# Replacements in a minibinder against a TetR/AcrR family regulator

The target was a TetR/AcrR family transcriptional regulator from Actinomycetes.

Target sequence: MGRPRGFDEATVVRSAAELFSTRSYDGISMDDLVTHLGVHRNSLYKTFGSKRGLYQAALRWSLEHHVAPLVDRVAGAGDLAEALRVAVGEPAAEAGLNLLLMAAVERAPVDPEVADQLAPVLAAFDQAARAAAGRHAEHDGGGGGRGGGGEDGGEDGVALALTATILGLRLRARAGASGANIDQAGAALAHRLTHHV

Starting binder sequence: MDKKEIKKFFKEELEPFAEYLTEIKKKKYLERHPDKKAGSDEYLERFVKLTRKEIKEDLDDLVKLPNDLPEFFKYMENYQLNF

A model of the two together, with the target as the first chain:
């Protein structure tokens, strides 16, 4: 009794984030959202303003609840292999990275508000990757690799490469690559980066 | 003007209004991407085309709602239009 079932904004946003992580934005109609979320169409417009507004809320929720914790775990990884395993091998990271990837590919190029949502998250990922790369070099006795100059260019390049690899491995998994192959690729790359840092 | 008159007006003027809202989004896009990303006319054309389509679908839905003008005004806030 009491309130009609179905409209708790937090639940609606989380459920929308799940849907948008598995299907393309353009492939989900307002009718699909009404059906999947179990809410009236006018409630979605009243609360979120549009399908686009609901998407942005769902993306924000996913970045805060799935991706930000992942970034923290990558930042705390003891080496590059651990960072790669954390980012692509855990089920908890999957939905968040899937939505991040979908947003980057299909929405950010055409929606500047989505691009603005993603930019600080990708920068945070790069920072976390840089931290893991620094610890990786210390673990493997990397004190002899001072290239001169005192620049962070090597760590910046490794960080960008690691971030790109995490997203690329997520894309391969989404396209059907096995988890074992993803783990092997991560370990092989971590090994090679040890010899260049 | 009551809610029925406002709703009827926008239903009859849906296409011109959708173009107006599209131009607002286009201007915001260009402000956020002045030189670095404005080098591709195909990108801007795709953005405008998709934005127009989305706005028309939203407006079509909103004018079909049974006199729920609050949802319409909430939608207009996304374009910084206040009535």
């Amino acid at each position: 009794m009491g309130r009609p079932r179905g409209f708790d904004e937090a639940t609606v946003v989380r459920s929308a984030a799940e849907l948008f992580s598995t299907r393309s934005y353009d492939g989900i109609s307002m009718d699909d959202l009404v059906t999947h979320l179990g809410v009236h169409r006018n409630s979605l417009y009243k609360t979120f303003g549009s399908k686009r507004g609901l998407y942005q809320a769902a993306l924000r929720w996913s970045l805060e609840h799935h991706v930000a914790p992942l970034v923290d775990r990558v930042a705390g990884a003891g080496d590059l292999a651990e960072a790669l395993r954390v980012a692509v091998g855990e089920p908890a990271a999957e939905a968040g990275l899937n939505l991040l990837l979908m947003a980057a590919v299909e929405r950010a190029p055409v929606d500047p508000e989505v691009a603005d949502q993603l930019a600080p998250v990708l920068a945070a990922f790069d920072q976390a990757a840089r931290a893991a790369a620094g610890r990786h070099a210390e673990h493997d006795g990397g004190g002899g690799g001072r290239g001169g100059g005192g620049e962070d260019g090597g760590e910046d390049g490794v960080a960008l490469a690691l971030t790109a690899t995490i997203l690329g491995l997520r894309l391969r998994a989404r396209a059907g690559a096995s988890g074992a192959n993803i783990d092997q690729a991560g370990a092989a790359l971590a090994h090679r980066l040890t010899h260049h840092v | 003007m009551d809610k029925k008159e406002i709703k009827k007006f926008f239903k009859e003027e849906l296409e011109p209004f959708a173009e107006y809202l599209t131009e607002i989004k286009k201007k915001k896009y260009l402000e956020r991407h002045p030189d670095k990303k404005a080098g591709s006319d195909e990108y801007l054309e795709r953005f405008v085309k998709l934005t127009r389509k989305e706005i028309k679908e939203d407006l079509d839905d909103l004018v079909k709602l049974p006199n729920d003008l609050p949802e319409f005004f909430k939608y207009m806030e996304n374009y910084q239009l206040n009535f």

All structures and binding outcomes described here were computed, and none was measured in an experiment.

## The binder's helices and the loop after helix 1

The first mutant changed E to M at position 54, in binder helix 2, and E to Q at position 71, in helix 3. Neither glutamate had assignable contacts, because the starting design could not be placed reliably on the target. Predicted binding was reduced. The mutant's placement was also uncertain, leaving no structural explanation, and the starting design remained the incumbent, the best design so far.

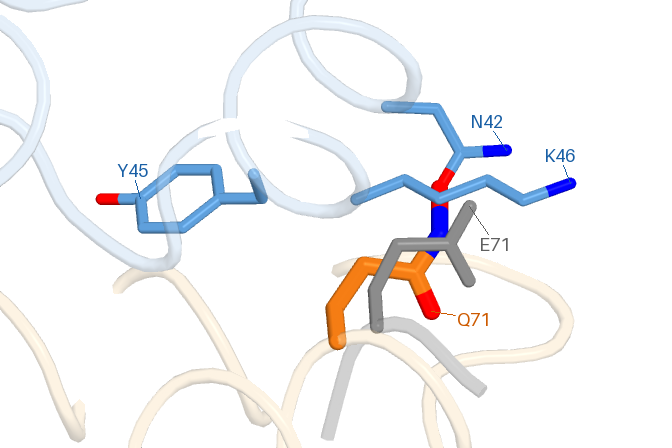
E to Q at position 71 is shown near target N42, Y45 and K46, with the old side chain gray, the new one orange and target residues blue. Only one of the repeated predictions is pictured each time, with dashes for its possible hydrogen bonds; a bond that most other predictions lack is treated as absent in the text.

In the loop after helix 1, H was changed to Y at position 33, another residue with no assignable partner. The result was a predicted gain, and this mutant became the incumbent. The complex now had a credible pose, with Y33 lying against target P112. Aromatic rings stack well on proline, and the larger tyrosine ring may have helped anchor the binder.

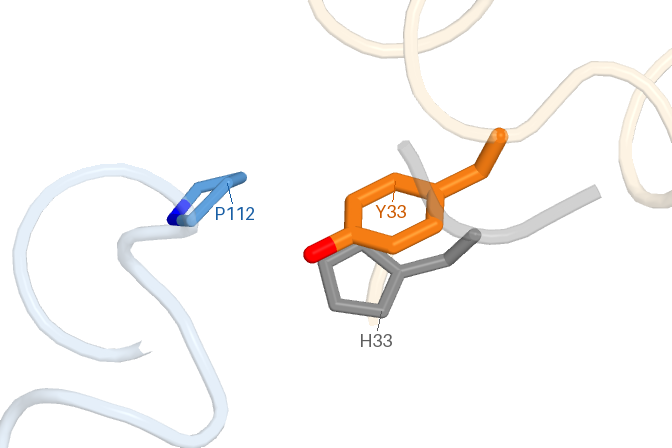
H to Y at position 33 is shown with target P112.

The next mutant combined L to A at position 50 with Y to F at position 79. L50, in helix 2, had rested on target V110, while Y79, in helix 3, had no persistent partner. Predicted binding was improved, and both replacements were kept. A50 still touched V110, and F79 made no lasting contact. Binder Y33 gained a hydrogen bond to target D116, and binder Y43 gained one to the target's A108 backbone while settling against V110, although binder E54 lost its bond to target Y25. The small alanine may have let helix 2 sit closer, but the two replacements were not tested separately.

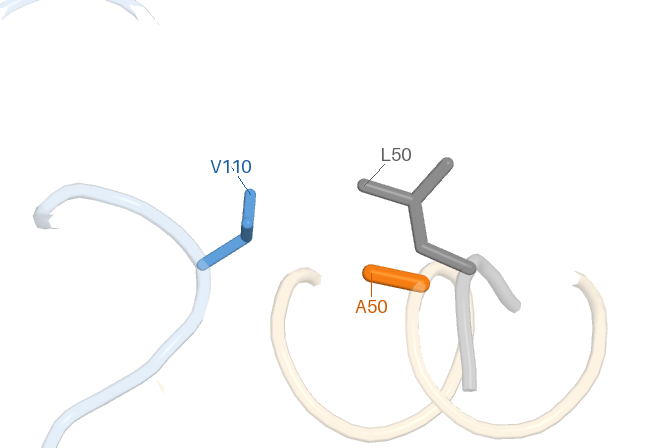
L to A at position 50 is shown with target V110.

## The target's 108–116 segment and nearby charges

One mutant carried R to M at position 46, K to E at 53, L to K at 65 and F to V at 83. On the target, R46 had hydrogen-bonded to the P109 backbone, K53 had formed a salt bridge with D26, and L65 had lain against R41. The terminal F83 had covered P112 and E113, with its backbone bonded to R52. A large predicted loss followed, and the incumbent stood. M46 touched P109 without the hydrogen bond, E53 lost D26, K65 put a positive charge beside R41, and V83 kept only the backbone bond. Mismatched charges probably contributed, though no single replacement could be blamed.

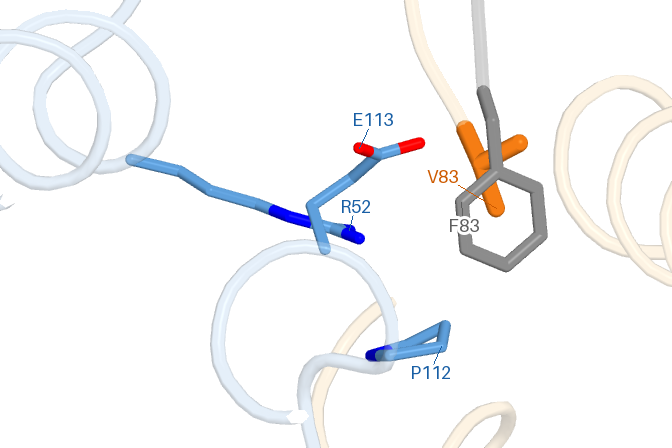
F to V at position 83 is shown with target R52, P112 and E113.

Another changed Y to P at position 33, Y to W at 43, E to N at 71 and F to A at 83. Y33 had contacted target P112 and D116, and Y43, in helix 2, had lain along A108 to P112, bonding to the A108 and D111 backbone. E71 had touched target N42, and F83 had touched R52, P112 and E113. The predicted effect was negative, so nothing was carried forward. P33 and A83 lost their partners, W43 held only P109, and N71 bonded to N42 and touched Y45. New contacts by N71 apparently could not offset the loss of aromatic cover around P112.

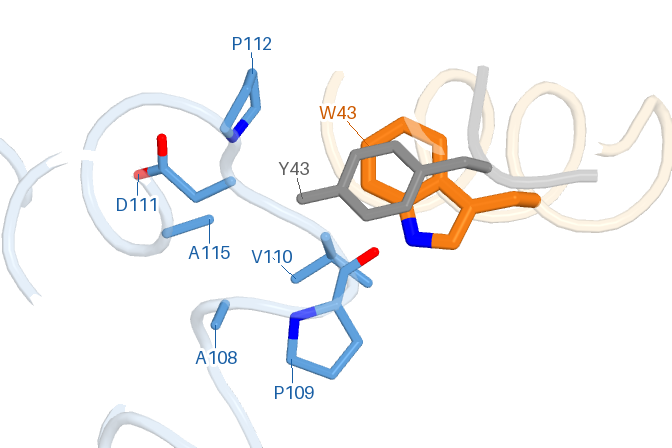
Y to W at position 43 is shown with target A108 to P112 and A115.

E was then changed to D at position 54, where the glutamate had leaned on target Y25 and paired with R107. This gave a predicted gain and a new incumbent. D54 kept both contacts and added a hydrogen bond to Y25, despite lying near the like-charged target D26. Along the same helix, binder E57 gained a salt bridge to target K51, and binder D58 a hydrogen bond to target Y45. The shorter side chain plausibly positioned the carboxylate better and let its neighbours engage.

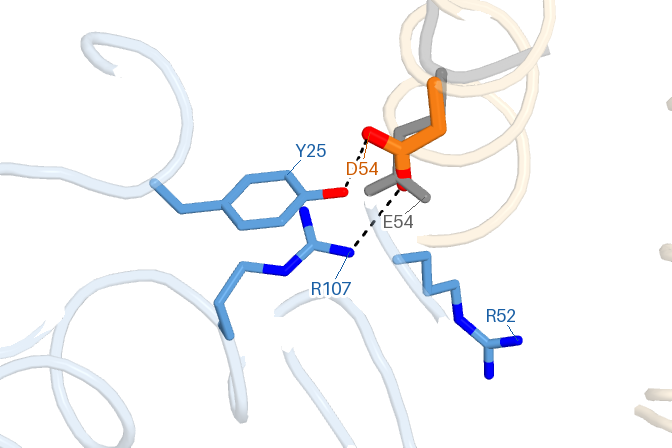
E to D at position 54 is shown with target Y25, R52 and R107.

Y to L at position 33 was tested with R to V at 46 and K to R at 64. Y33 had engaged target P112 and D116, and R46 the P109 backbone. K64, at the end of helix 2, had paired with target D31 while lying near R41. Predicted binding was sharply reduced, and the mutant was set aside. L33 had no lasting contact, V46 only grazed V110, and R64 lost the salt bridge while staying near R41. Binder Y43 also lost part of its hold. Aliphatic side chains cannot donate hydrogen bonds, which may explain some of the loss.

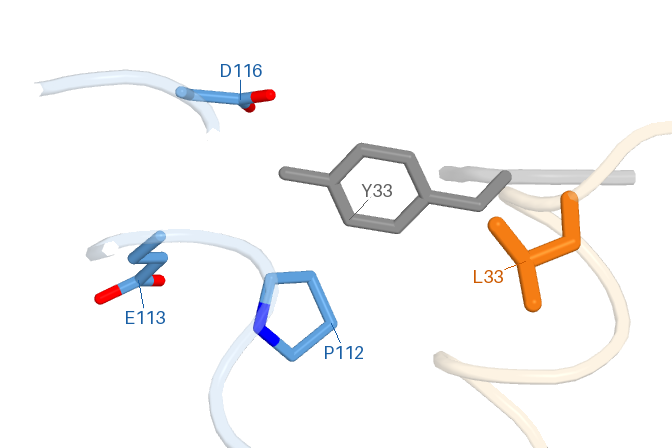
Y to L at position 33 is shown with target P112, E113 and D116.

Within helix 2, a mutant changed Y to V at position 43, K to L at 53 and E to W at 57. Y43 had spanned target A108 to P112, while K53 and E57 had formed salt bridges with target D26 and K51, respectively. The predicted effect was strongly negative, leaving the incumbent in place. V43 and L53 no longer held the target, W57 rested on target S29, and binder R46 and K64 lost their polar links. Hydrophobic side chains seemed poor substitutes at these polar sites, although their separate effects were unknown.

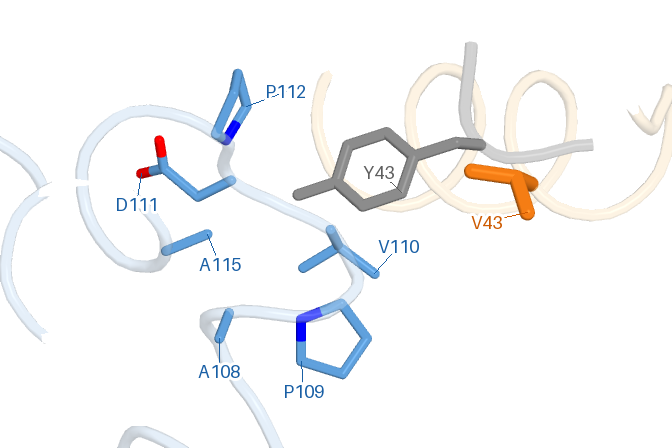
Y to V at position 43 is shown with target A108 to P112 and A115.

## The surface around target Y45 and the interface margins

R to K at position 32, in helix 1, was combined with E to A at 71 and K to S at 74, in helix 3. R32 had formed a salt bridge with target E113, E71 had touched N42 and Y45, and K74 had lain against K46. Predicted binding was improved, and all three replacements entered the incumbent. K32 only brushed E113 and D116, A71 kept N42, and S74 kept K46. Target R52 gained a hydrogen bond from binder T51 and a salt bridge with binder D54, and binder Y75 met target Y45. Smaller side chains may have seated helix 3 better, and removing a lysine beside K46 may have eased repulsion, but neither idea was tested alone.

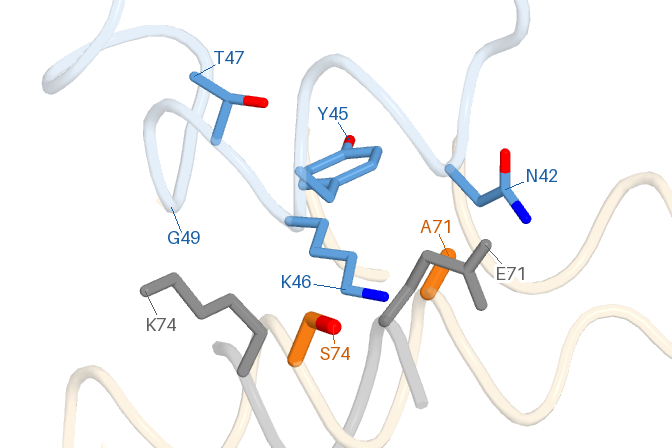
E to A at position 71 and K to S at position 74 are shown with target N42, Y45, K46, T47 and G49.

At position 60, in helix 2, D was changed to Q. The aspartate had made no regular contact with the target. Predicted binding was essentially unchanged, and D60 was retained. The glutamine also found no partner, consistent with a position outside the interface.

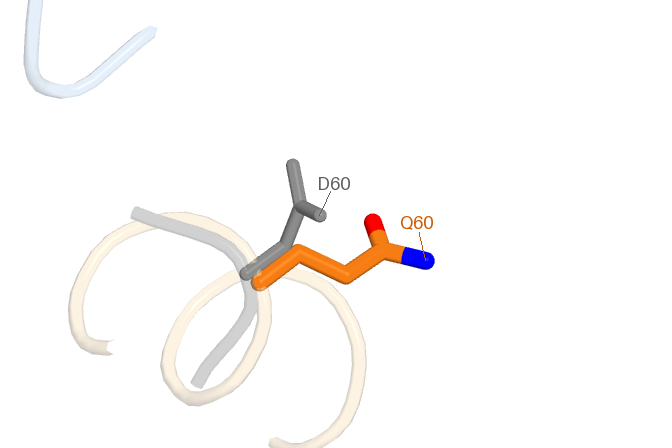
D to Q at position 60 is shown, with no target residue close enough to draw.

Near the binder's C terminus, N was changed to K at position 82, a loop residue without a stable partner. The predicted effect was neutral, and the incumbent stayed. K82 likewise remained free of the target, so its added charge probably had little to act on.

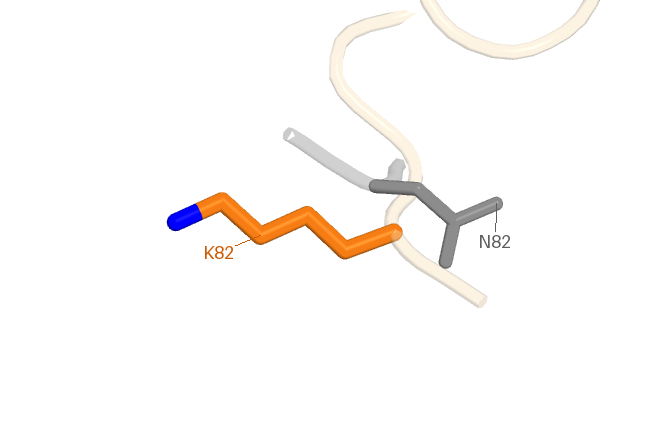
N to K at position 82 is shown, with no target residue near enough to appear.

A further mutant changed Y to E at position 43, A to Q at 50, D to A at 61 and N to H at 78. Y43 had covered target A108 to P112, and A50 had touched V110. D61, in helix 2, had lain on target M30 near D31, paired with R41 and bonded to Y45, while N78, in helix 3, had bonded to the G49 backbone. The mutant showed a large predicted loss and was dropped. E43 lost the target and A61 kept only M30. Q50 still touched V110, and H78 touched G49 without the hydrogen bond. The changes at 43 and 61 removed the most chemistry and were the likeliest causes.

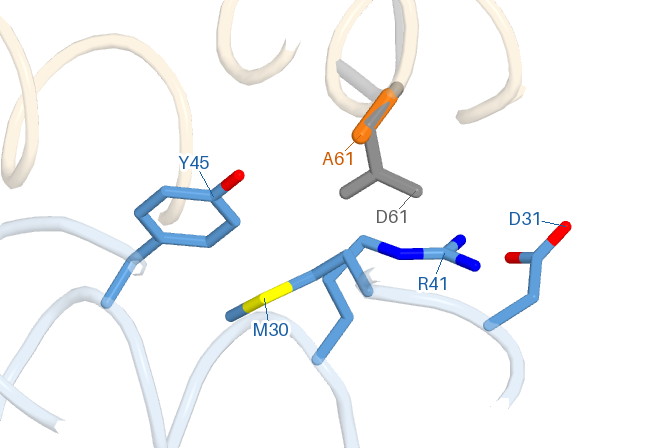
D to A at position 61 is shown with target M30, D31, R41 and Y45.

N to V at position 78 was made on its own, replacing the asparagine that lay against target G49 and bonded to its backbone. There was no appreciable predicted gain or loss, so N78 stayed. V78 still rested on G49 without the bond, suggesting that simple contact sufficed here.

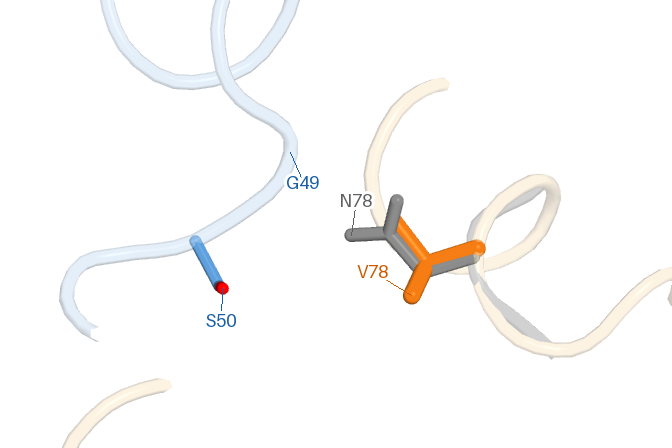
N to V at position 78 is shown with target G49 and S50.

## Helix 2 and its neighbours

F was changed to V at position 47, where the ring had rested on target P112. Predicted binding was about the same, and F47 was retained. V47 touched both V110 and P112, while binder Y43 lost its backbone hydrogen bonds and its contact with V110. The new contact may have compensated, or those Y43 bonds may not have been essential.

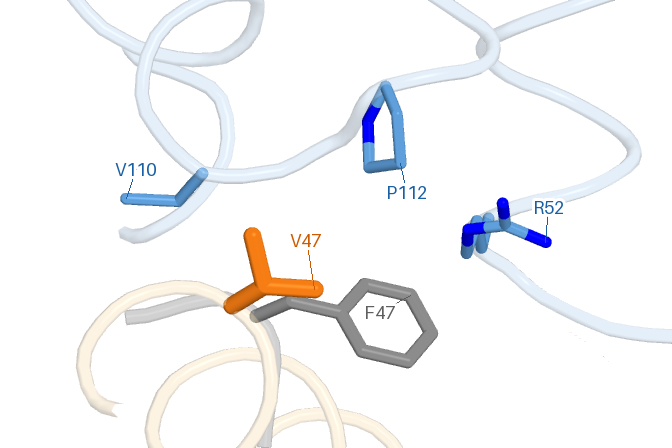
F to V at position 47 is shown with target R52, V110 and P112.

Along helix 2, a mutant changed A to V at position 50, D to P at 54, E to Y at 57 and D to N at 61. A50 had touched target V110, D54 had engaged Y25, R52 and R107, E57 had paired with K51, and D61 had contacted M30, R41 and Y45. Predicted binding was greatly reduced, and the incumbent was kept. No reliable pose remained, so new contacts could not be assigned. Removing acids that faced basic target residues, and placing a proline within a helix, were both plausible causes.

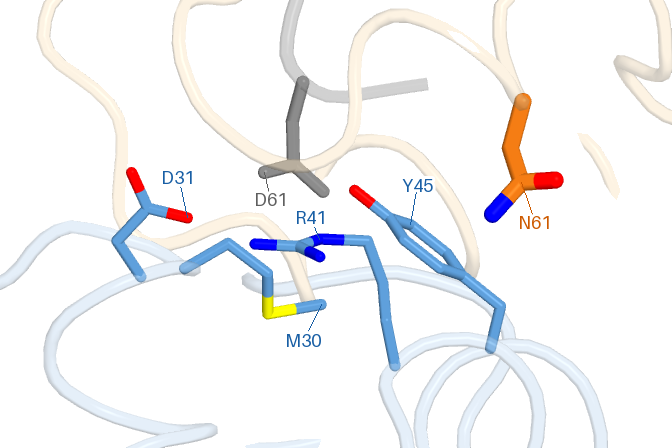
D to N at position 61 is shown with target M30, D31, R41 and Y45, with the mutant laid onto the incumbent's pose.

K to M at position 25 and L to I at 62 were combined with N to V at 78 and N to K at 82. K25, in helix 1, and N82 had no consistent partners. L62, in helix 2, had lain on target Y45, and N78 had bonded to the target's G49 backbone. The predicted effect was positive, and this mutant became the incumbent. I62 stayed on Y45 and V78 on G49, M25 and K82 made no lasting contact, and binder A71 left target N42. The replacements at 78 and 82 had each been neutral alone, which pointed to M25, I62 or the combination. The contacts did not explain the gain.

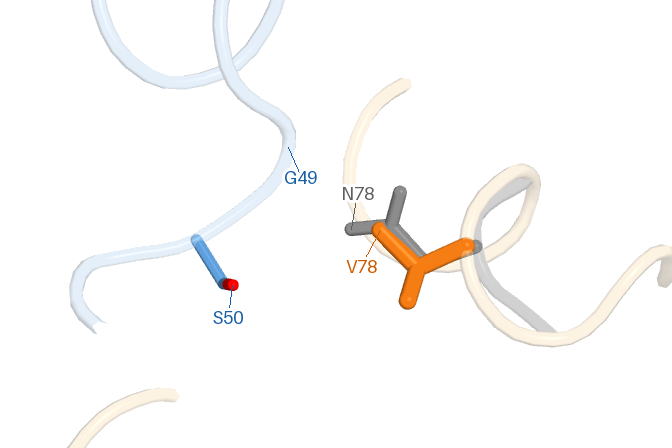
N to V at position 78 is shown beside target G49 and S50.

E to D at position 19 was paired with Y to F at 75. E19, in helix 1, had no regular partner, and Y75, in helix 3, had rested on target Y45 and S50. Predicted binding was effectively unchanged, and neither replacement was adopted. D19 remained unengaged and F75 kept only S50. Binder D58 picked up target Y45, while binder D54 lost its salt bridge to target R52, so the shifts may have balanced out.

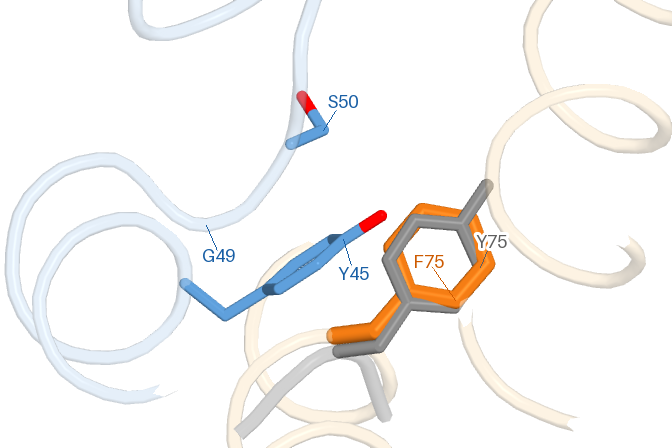
Y to F at position 75 is shown with target Y45, G49 and S50.

## The resulting interface

The best design was the incumbent carrying M25, I62, V78 and K82 on top of the earlier K32, Y33, A50, D54, A71, S74 and F79. It had a confidently modelled interface, and its predicted binding was far better than that of the starting design.

Final binder sequence: MDKKEIKKFFKEELEPFAEYLTEIMKKKYLEKYPDKKAGSDEYLERFVKATRKDIKEDLDDIVKLPNDLPAFFSYMEVFQLKF

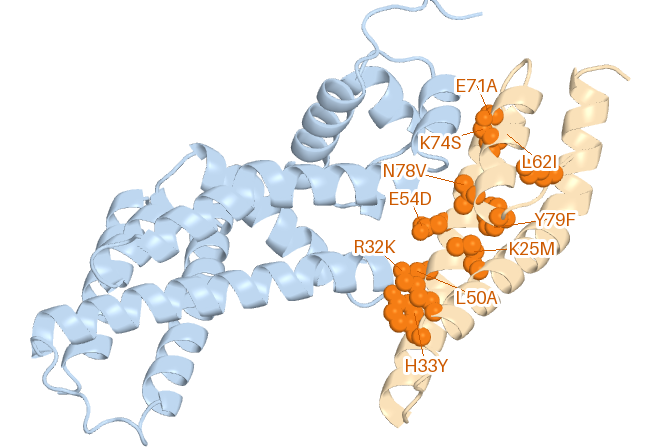
The whole final complex is shown with the target pale blue, the binder pale orange and side chains that differ from the start as orange spheres.

Against the target's 108–116 segment, the predictions favored rings that also donate hydrogen bonds. Binder Y33 covered P112 and bonded to D116, and binder Y43 lay along the segment and bonded to its backbone, as did binder R46. Binder Y29 and F47 added contact with P112, though valine served about as well at 47, and the small A50 sat on V110.

In the middle of the interface, they favored matched charges: a short acid at binder position 54 for target Y25, R52 and R107, a lysine at 53 for D26, and an acid at 61 for R41 and Y45. Around target Y45, they favored hydrophobic contact from positions 62 and 75 and small side chains at 71 and 74, with leucine at 65 against R41 and valine at 78 against G49. Positions 60 and 82 tolerated the replacements tried.

The predictions disfavored giving up the tyrosines at 33 and 43 or the arginine at 46, removing the charges at 53, 54, 57 and 61, placing a lysine at 65 beside target R41, and putting proline in helix 2. These cautions all came from mutants with several replacements. Only Y33 and D54 produced predicted gains in isolation, making them the best-supported choices.